Target, prefoldin subunit 4 from Arachis: MEVTWEDQQNINKFGRLNNRFHKLEDEFKIAKETNDNLEDASNELILTDEDVVRFQIGEVFAHVPKHKVENRIENIKEVTSQKLTKLEGEKQFVVAQMVELI

Starting antibody Fv, with VH and VL each numbered sequentially: VH: EVQLVESGGGLVQPGGSLRLSCAASGFTLSDGNVHWVRQAPGKGLEWVAVIMLFFDLTAYADSVKGRFTISADTSKNTAYLQMNSLRAEDTAVYYCARSDEDSWLYMAYWGQGTLVTVSS VL: DIQMTQSPSSLSASVGDRVTITCRASQDINIALAWYQQKPGKAPKLLIYSAQILESGVPSRFSGSGSGTDFTLTISSLQPEDFATYYCQQTLTLRRTFGQGTKVEIK

Predicted complex (target, then binder):
């Protein structure tokens, strides 16, 4: 079975697309886990009746008003949700191009 | 400070040829995407061609396939549109556009355009 | 090719009005949609990508929504500088087709 020059070019293009897809999937998985962890943290804050909570800043814990932690979590969730939307679109594009090469 | 500058437009007779250039500055063409988009006088935007350098993928609008060729020279940080067998309906302002590094699917940066007039 | 149909073709509105422009794709494109603004004599400017994400520097009065085949660009309170033509574009395929445009005129 002979592999033509054109077949080799399509295999190479498919390989680059496939590598990009897996990179995008890894990034999506990390962002999804971040959002899930932030949701869990937000739920734990709802259960506390303290007005001040311990919050980790690098290697040090600080006592921070609960509402400031809640606002920070909400902002990070929004940024992360937009990243998930962007990654979904990029994954869809790469898959569409791989299908066209078949 | 990304800047795209188109050049090579002008008046040409039907059947003639032109080569448009899109020079990038403030950024490199490395694995970015370059599009050509045209706009006939008083009309809407028409996508013409793309080169996706990292994937070695190109595509053309049906109206120009076989007549136009998109290419890039990364050493000169420049993309090109070779236009052959020009027709009156190719008269338009031609824009080059490229993606952002973060949002590589979308046309985040645009040049100011170069006018191509195809007329006897 | 994936055809993109915008509605309306043109509209007139007053400063402060809420303006809605729609875009319909000929097939399911999920969220692979961008919106561009073009002012007379200028190159287009990217406003929104992935159907709903604002490009950096775009005023928050602009928003995008939709998925699948039906998409909406909304300007919550029209400003004088928003006089322009707006284009949607599908970004699912290499062949990036545009809608025909919607001209917004301010009275």
């Amino acid at each position: 079975m002979e592999v033509t020059w054109e077949d080799q070019q399509n295999i190479n293009k498919f390989g680059r697309l496939n590598n990009r897809f897996h990179k995008l999937e890894d990034e999506f998985k990390i962002a999804k886990e971040t959002n899930d962890n932030l949701e869990d943290a937000s739920n734990e804050l709802i259960l506390t009746d303290e007005d001040v909570v311990r919050f980790q800043i690098g290697e040090v814990f600080a006592h921070v008003p609960k509402h400031k932690v809640e606002n920070r979590i909400e902002n990070i969730k929004e940024v992360t949700s937009q990243k998930l939307t962007k990654l979904e679109g990029e994954k869809q594009f790469v898959v569409a191009q791989m299908v066209e090469l078949i | 400070e990304v800047q795209l500058v188109e050049s090579g437009g002008g008046l040409v007779q039907p059947g003639g040829s032109l080569r448009l250039s899109c020079a990038a500055s403030g950024f490199t063409l490395s694995d970015g995407n370059v599009h050509w988009v045209r706009q006939a006088p008083g009309k809407g935007l028409e996508w013409v061609a793309v080169i996706m350098l990292f994937f070695d993928l190109t595509a053309y609008a049906d109206s120009v396939k076989g007549r136009f060729t998109i290419s890039a020279d990364t050493s000169k940080n420049t993309a090109y549109l070779q236009m052959n067998s020009l027709r009156a309906e190719d008269t338009a302002v031609y824009y080059c556009a490229r993606s952002d590094e973060d949002s590589w699917l979308y046309m985040a940066y645009w040049g100011q355009g170069t006018l191509v007039t195809v007329s006897s | 090719d994936i055809q993109m149909t915008q509605s309306p073709s043109s509209l007139s509105a007053s400063v402060g009005d809420r303006v809605t422009i729609t875009c319909r794709a000929s097939q399911d494109i999920n969220i692979a949609l961008a919106w561009y603004q073009q002012k007379p004599g200028k190159a287009p400017k990217l406003l929104i990508y992935s159907a709903q994400i604002l490009e950096s520097g775009v005023p928050s009065r602009f928003s995008g929504s939709g998925s699948g085949t039906d998409f909406t660009l909304t300007i919550s309170s029209l400003q004088p500088e928003d006089f322009a033509t707006y284009y949607c574009q599908q970004t699912l395929t290499l062949r990036r087709t545009f809608g025909q445009g919607t001209k917004v005129e301010i009275k």

All structures and binding effects described here were predicted by computation, not measured in a laboratory.

## Variant 1: VL I31W/T91A

VL I31, in CDR-L1, rested against target T85, while VL T91, in CDR-L3, grazed target F93. With I31W/T91A, predicted binding was enhanced, and this variant became the running best.

Both new residues kept their predecessors' contacts. Nearby, VL S50 gained contact with target K86, and VL Q52 took a hydrogen bond to target T85 as VL I53 left it. This resettling of CDR-L2 may have helped, though neither substitution could be credited alone.

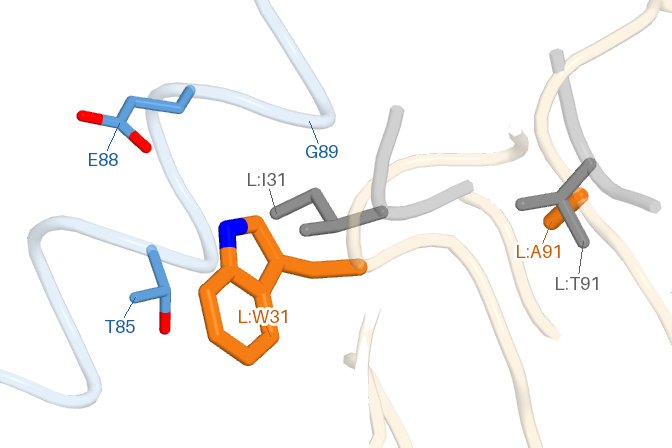
VL I31W/T91A near target T85, E88 and G89, with old side chains gray, new ones orange and target residues blue. Here and below, any dashes link polar atoms that lie close in one sampled model; only those that persist from model to model count as bonds in the text.

## Variant 2: VH F55I, VL S50L

VH F55, in CDR-H2, lay against target R16, L17 and R20, and VL S50 touched target K86. Following F55I/S50L, the modelled complex was far less stable.

The antibody could not be placed reliably. A flat ring suits leucine and the long stems of arginines, which branched isoleucine may have covered poorly; leucine might also have crowded the lysine.

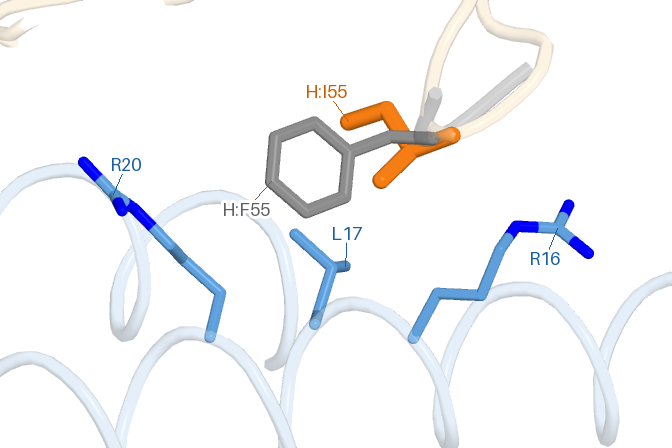
VH F55I with target R16, L17 and R20.

## Variant 3: VH F55I/L105W

F55I, again removing the ring beside target R16, L17 and R20, was paired with a substitution at VH L105, which met target E90 and F93 from CDR-H3. Against the running best, this variant lost heavily on predicted affinity.

No dependable binding geometry emerged. Recurrence cast suspicion on F55I, although tryptophan could also have been too large for the leucine's place.

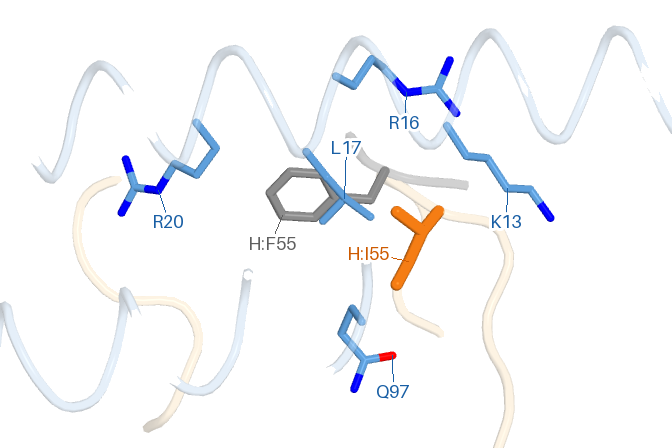
VH F55I with target K13, R16, L17, R20 and Q97.

## Variant 4: VH W104Q, VL I53V

VH W104, in CDR-H3, hydrogen-bonded to target E90 and covered E90, F93 and V94. VL I53 leaned on target Q82 and K86. I judged W104Q/I53V a loser for predicted binding, by a wide margin.

Glutamine only brushed E90, valine retained only Q82, and VL S50 left K86. Tryptophan offers a hydrogen-bond donor on a broad nonpolar surface, and losing that combination probably cost the most.

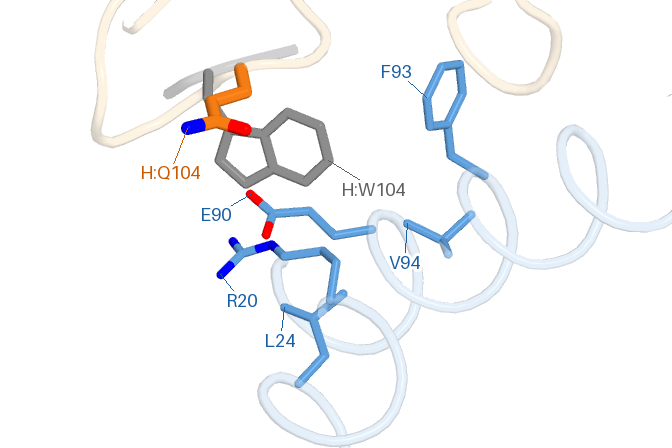
VH W104Q with target R20, L24, E90, F93 and V94.

## Variant 5: VH W104Y, VL Q52Y

Tyrosine replaced both VH W104, over target E90, F93 and V94, and VL Q52, which touched target Q82 and hydrogen-bonded to T85. Relative to the running best, computed affinity was lowered.

VL Y52 kept those interactions and added packing against T85. VH Y104 touched only E90, without the hydrogen bond. VH D102 and VL S50 lost their links to target K86, and VL N30 its packing against target Q92. Tyrosine seemed an incomplete stand-in for tryptophan.

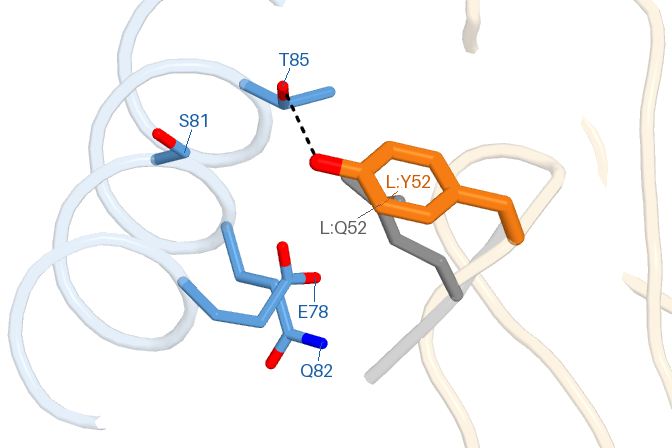
VL Q52Y with target E78, S81, Q82 and T85.

## Variant 6: VL Y49L/R96P

VL Y49, a framework residue, lay against target K86, and VL R96, in CDR-L3, skimmed target F93. When the binder carried Y49L/R96P, its expected affinity fell sharply.

The model found no trustworthy arrangement. Leucine may have missed the ring's fit along the lysine, or proline, which restricts the backbone, may have distorted the loop.

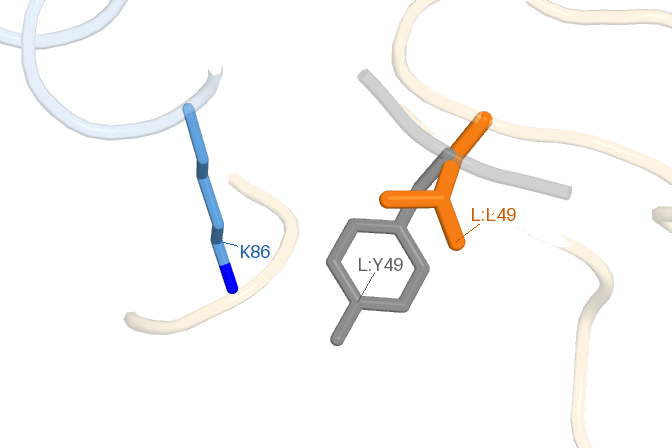
VL Y49L beside target K86.

## Variant 7: VH D102L, VL T93L

VH D102, in CDR-H3, formed a backbone hydrogen bond with target K86, while VL T93 lightly touched target F93. With D102L/T93L, predicted binding was diminished.

The backbone bond survived, and VL L93 only grazed target F93 and Q97, so the contacts did not explain the decline. Removing a negative charge near the lysine was one possible cause.

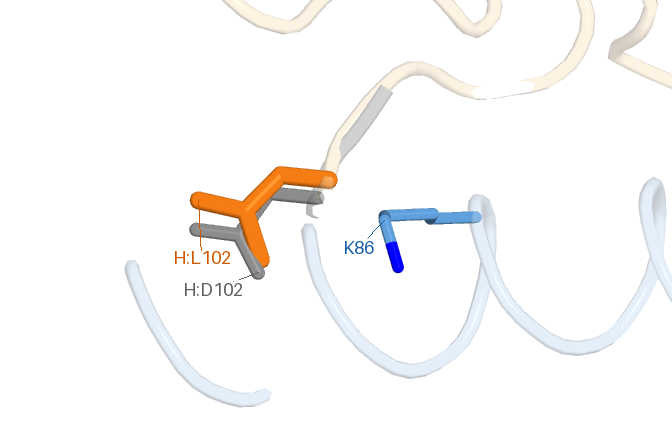
VH D102L beside target K86.

## Variant 8: VH D56G, VL W31I

VH D56, in CDR-H2, rested against target K13 and shared a backbone hydrogen bond with it. VL W31, on target T85, reverted to isoleucine. Following D56G/W31I, the modelled complex was about equally stable, and the running best stayed.

Glycine kept the hydrogen bond without the packing, isoleucine still met T85, and VL S50 left target K86. Unless opposing effects cancelled, neither replaced side chain was essential here.

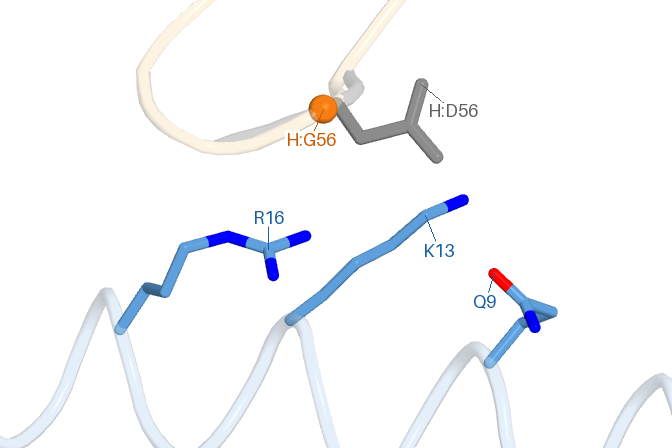
VH D56G with target Q9, K13 and R16.

## Variant 9: VL W31H/A91L

VL W31 sat against target T85, and VL A91 made marginal contact with target F93. Against the running best, W31H/A91L lost on predicted affinity.

Both contacts persisted, and VL L94 settled onto target F93 and Q97. However, VL Q52 lost its hydrogen bond to target T85, and VL S50 and I53 left target K86. More polarity at VL 31 or more bulk at VL 91 may have shifted CDR-L2 away.

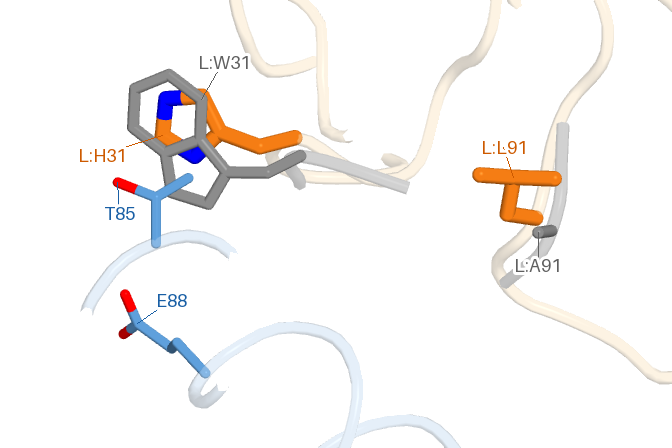
VL W31H/A91L near target T85 and E88.

## Variant 10: VH F55Y, VL S50D

F55Y added a hydroxyl to the VH ring facing target R16, L17 and R20, and S50D put an acid where VL serine touched target K86. I rated the pair a heavy loser for predicted binding.

Its placement on the target was unresolved. Despite the potential charge pairing with K86, either new group might have been partly buried without a suitable polar partner.

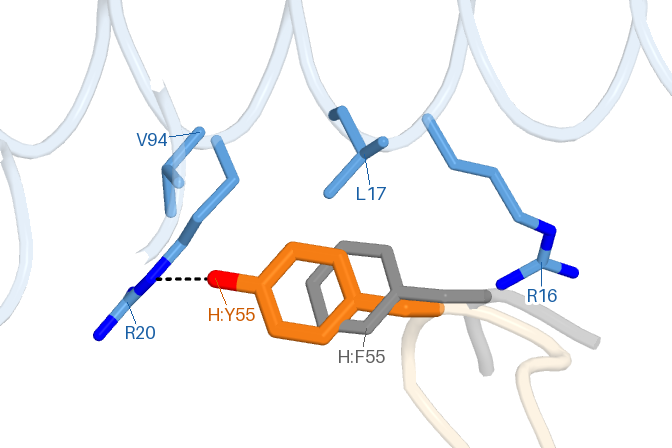
VH F55Y with target R16, L17, R20 and V94.

## Variant 11: VH D102E, VL L94W

VH D102 held target K86 through a backbone hydrogen bond, and VL L94, in CDR-L3, brushed target F93 and Q97. With D102E/L94W, computed affinity dropped far below that of the running best.

There was no reliable complex to inspect. Glutamate preserved the charge, making tryptophan's bulk a plausible culprit, though the longer acid could also have disturbed CDR-H3.

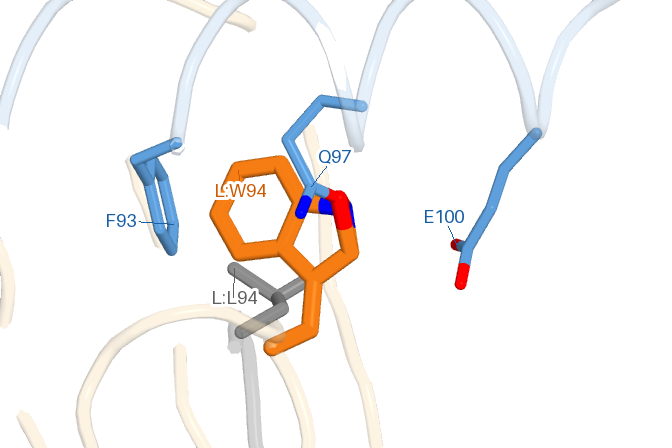
VL L94W with target F93, Q97 and E100.

## Variant 12: VL N30G/A32V

In CDR-L1, VL N30 touched and hydrogen-bonded to target Q92, whereas VL A32 had no consistent target contact. When the binder carried N30G/A32V, its expected affinity rose, and it became the running best.

Glycine only skimmed Q92, but valine reached target G89. Having no side chain, a helical glycine leaves a hollow that a small hydrophobic group can fill. That fit, perhaps aided by a more flexible loop, may have outweighed the lost hydrogen bond.

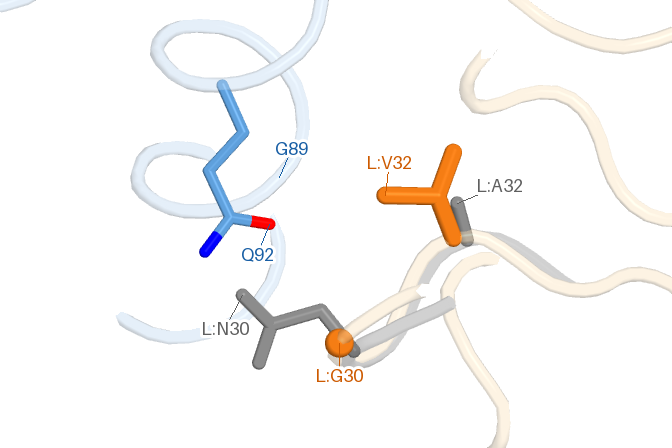
VL N30G/A32V with target G89 and Q92.

## Variant 13: VH W104F/L105V

VH W104 and L105 both lay against target E90 and F93, with the tryptophan hydrogen-bonded to E90. With W104F/L105V, predicted binding was diminished relative to the new running best.

Valine kept its partners, and phenylalanine spread across target R20, L24, E90, F93 and V94 but could not donate the hydrogen bond. VL V32 gained target Q92 and VL L92 a backbone bond to target Q97, while VH F54, VH L57 and VL S50 lost contacts. Wider packing apparently did not compensate.

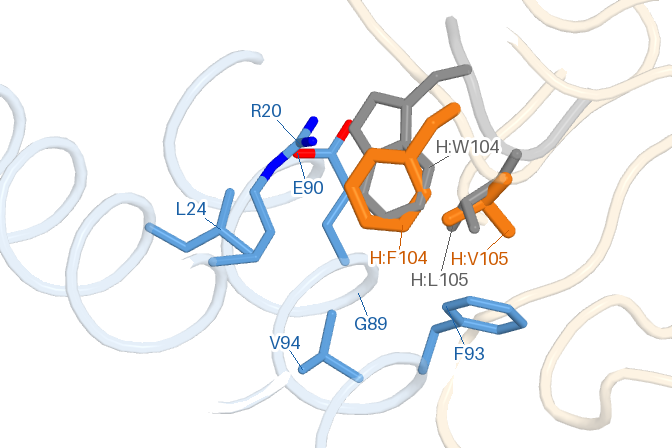
VH W104F/L105V with target R20, L24, G89, E90, F93 and V94.

## Variant 14: VH W104F, VL I53L

W104F, at the VH position bonded to target E90, was combined with a substitution at VL I53, which touched target Q82 and K86. Following W104F/I53L, the modelled complex was less stable.

Phenylalanine met target R20, E90 and F93, while leucine traded K86 for T85. VH S103 picked up K86 and a hydrogen bond to E90, and VH L57 reached target K13. Bonding to E90 from elsewhere therefore seemed insufficient, although leucine may have shared the blame.

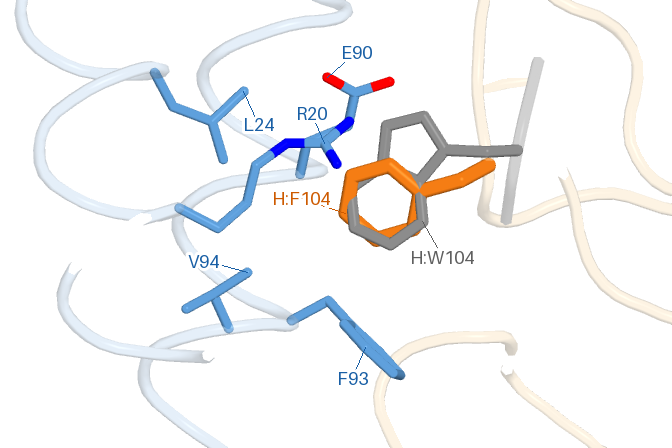
VH W104F with target R20, L24, E90, F93 and V94.

## Variant 15: VH D56G, VL I53L

VH D56 contacted target K13, including through a backbone hydrogen bond, and VL I53 covered target Q82 and K86. Against the running best, D56G/I53L lost on predicted affinity.

This time glycine lost the bond and only grazed K13 and R16. Leucine kept both partners and added target T85, while VH L57 and VL L92 gained contacts and VL S50 left K86. Since D56G had been tolerated earlier, its cost may have depended on its surroundings, or leucine fitted less well.

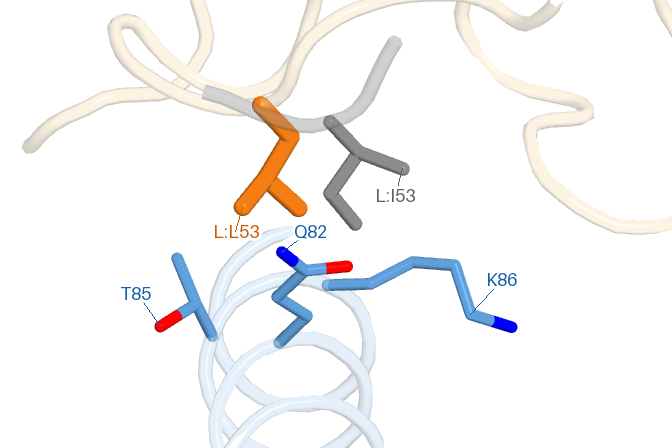
VL I53L with target Q82, T85 and K86.

## Variant 16: VH W104G, VL I53V

W104G removed the VH side chain over target E90 and F93, and I53V shortened the VL side chain against target Q82 and K86. I judged this variant a loser for predicted binding, and by a long way.

Glycine made no lasting contact, valine kept only Q82, and VH F54 left target R20. At K86, VL S50 withdrew, while VH S103 made contact and VH D102 formed a salt bridge. Those gains apparently could not replace the large ring.

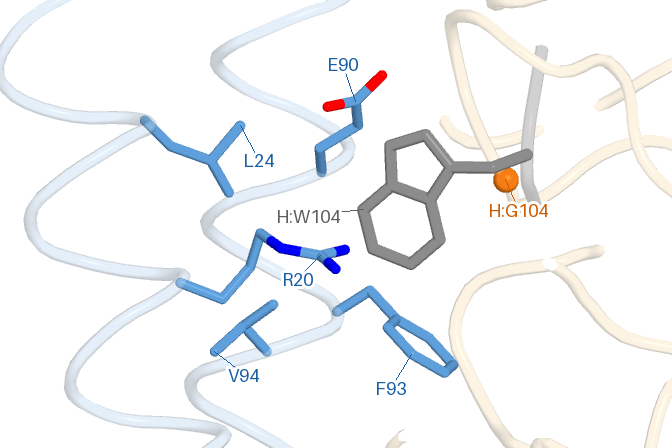
VH W104G with target R20, L24, E90, F93 and V94.

## Variant 17: VH F55Y, VL G30R

VH F55 lay along target R16, L17 and R20, and VL G30 was just within reach of target Q92. Relative to the running best, the computed affinity of F55Y/G30R was greatly lowered.

Tyrosine kept the same partners, and arginine touched and hydrogen-bonded to Q92, but VH F54 left R20 and VL I53 left target K86. These changes hardly explained so large a drop. As in variant 10, the added hydroxyl was a suspect.

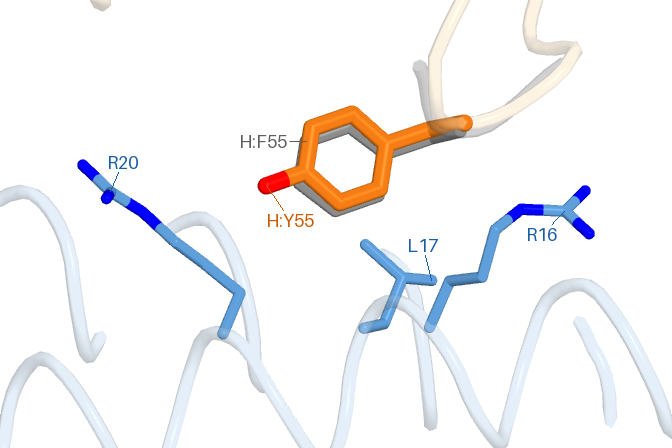
VH F55Y with target R16, L17 and R20.

## Final design

Variant 12 was the overall best, carrying VL N30G/I31W/A32V/T91A with VH unchanged. It was predicted to bind better than the starting design, with moderate confidence in the modelled interface.

Final sequence: VH: EVQLVESGGGLVQPGGSLRLSCAASGFTLSDGNVHWVRQAPGKGLEWVAVIMLFFDLTAYADSVKGRFTISADTSKNTAYLQMNSLRAEDTAVYYCARSDEDSWLYMAYWGQGTLVTVSS VL: DIQMTQSPSSLSASVGDRVTITCRASQDIGWVLAWYQQKPGKAPKLLIYSAQILESGVPSRFSGSGSGTDFTLTISSLQPEDFATYYCQQALTLRRTFGQGTKVEIK

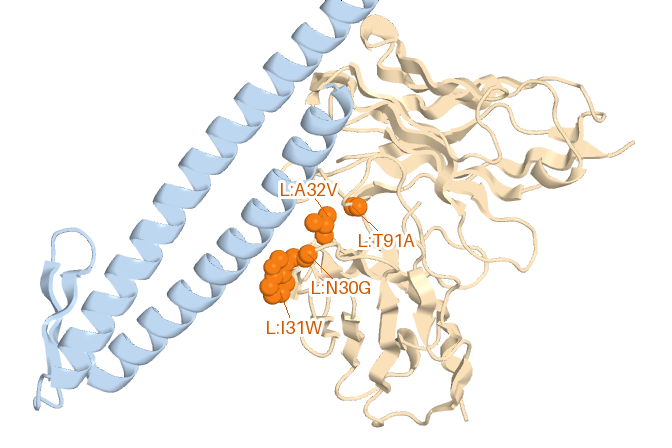
The whole final complex, with the target pale blue, the binder pale orange and side chains that differ from the start as orange spheres.

## What the predictions favored

The modelled site was helical, and VH met it with large, mostly nonpolar side chains. The predictions favored tryptophan at VH 104, to cover target F93 and hydrogen-bond to E90, with VH L105 and M52 alongside. They favored phenylalanine at VH 55, against target R16, L17 and R20, flanked by backbone hydrogen bonds from VH F54 to target R16 and VH D56 to target K13.

Around target K86, the preferred set was aspartate at VH 102 and tyrosine, serine and isoleucine at VL 49, 50 and 53. Target T85 suited a hydrogen bond from VL Q52 and a hydrophobic residue at VL 31, with tryptophan not clearly superior to isoleucine. The improvements came with small residues at VL 30 and 91 and valine at VL 32, facing target G89.

The predictions argued against replacing VH W104 or F55, even with another aromatic, and against swapping VL I53 for valine or leucine. Added bulk at VH 105 or VL 91, 93 and 94, and proline at VL 96, also accompanied weaker predicted binding, and extra contacts alone were no guarantee of improvement. Because every variant combined substitutions, these preferences for individual positions remained inferences.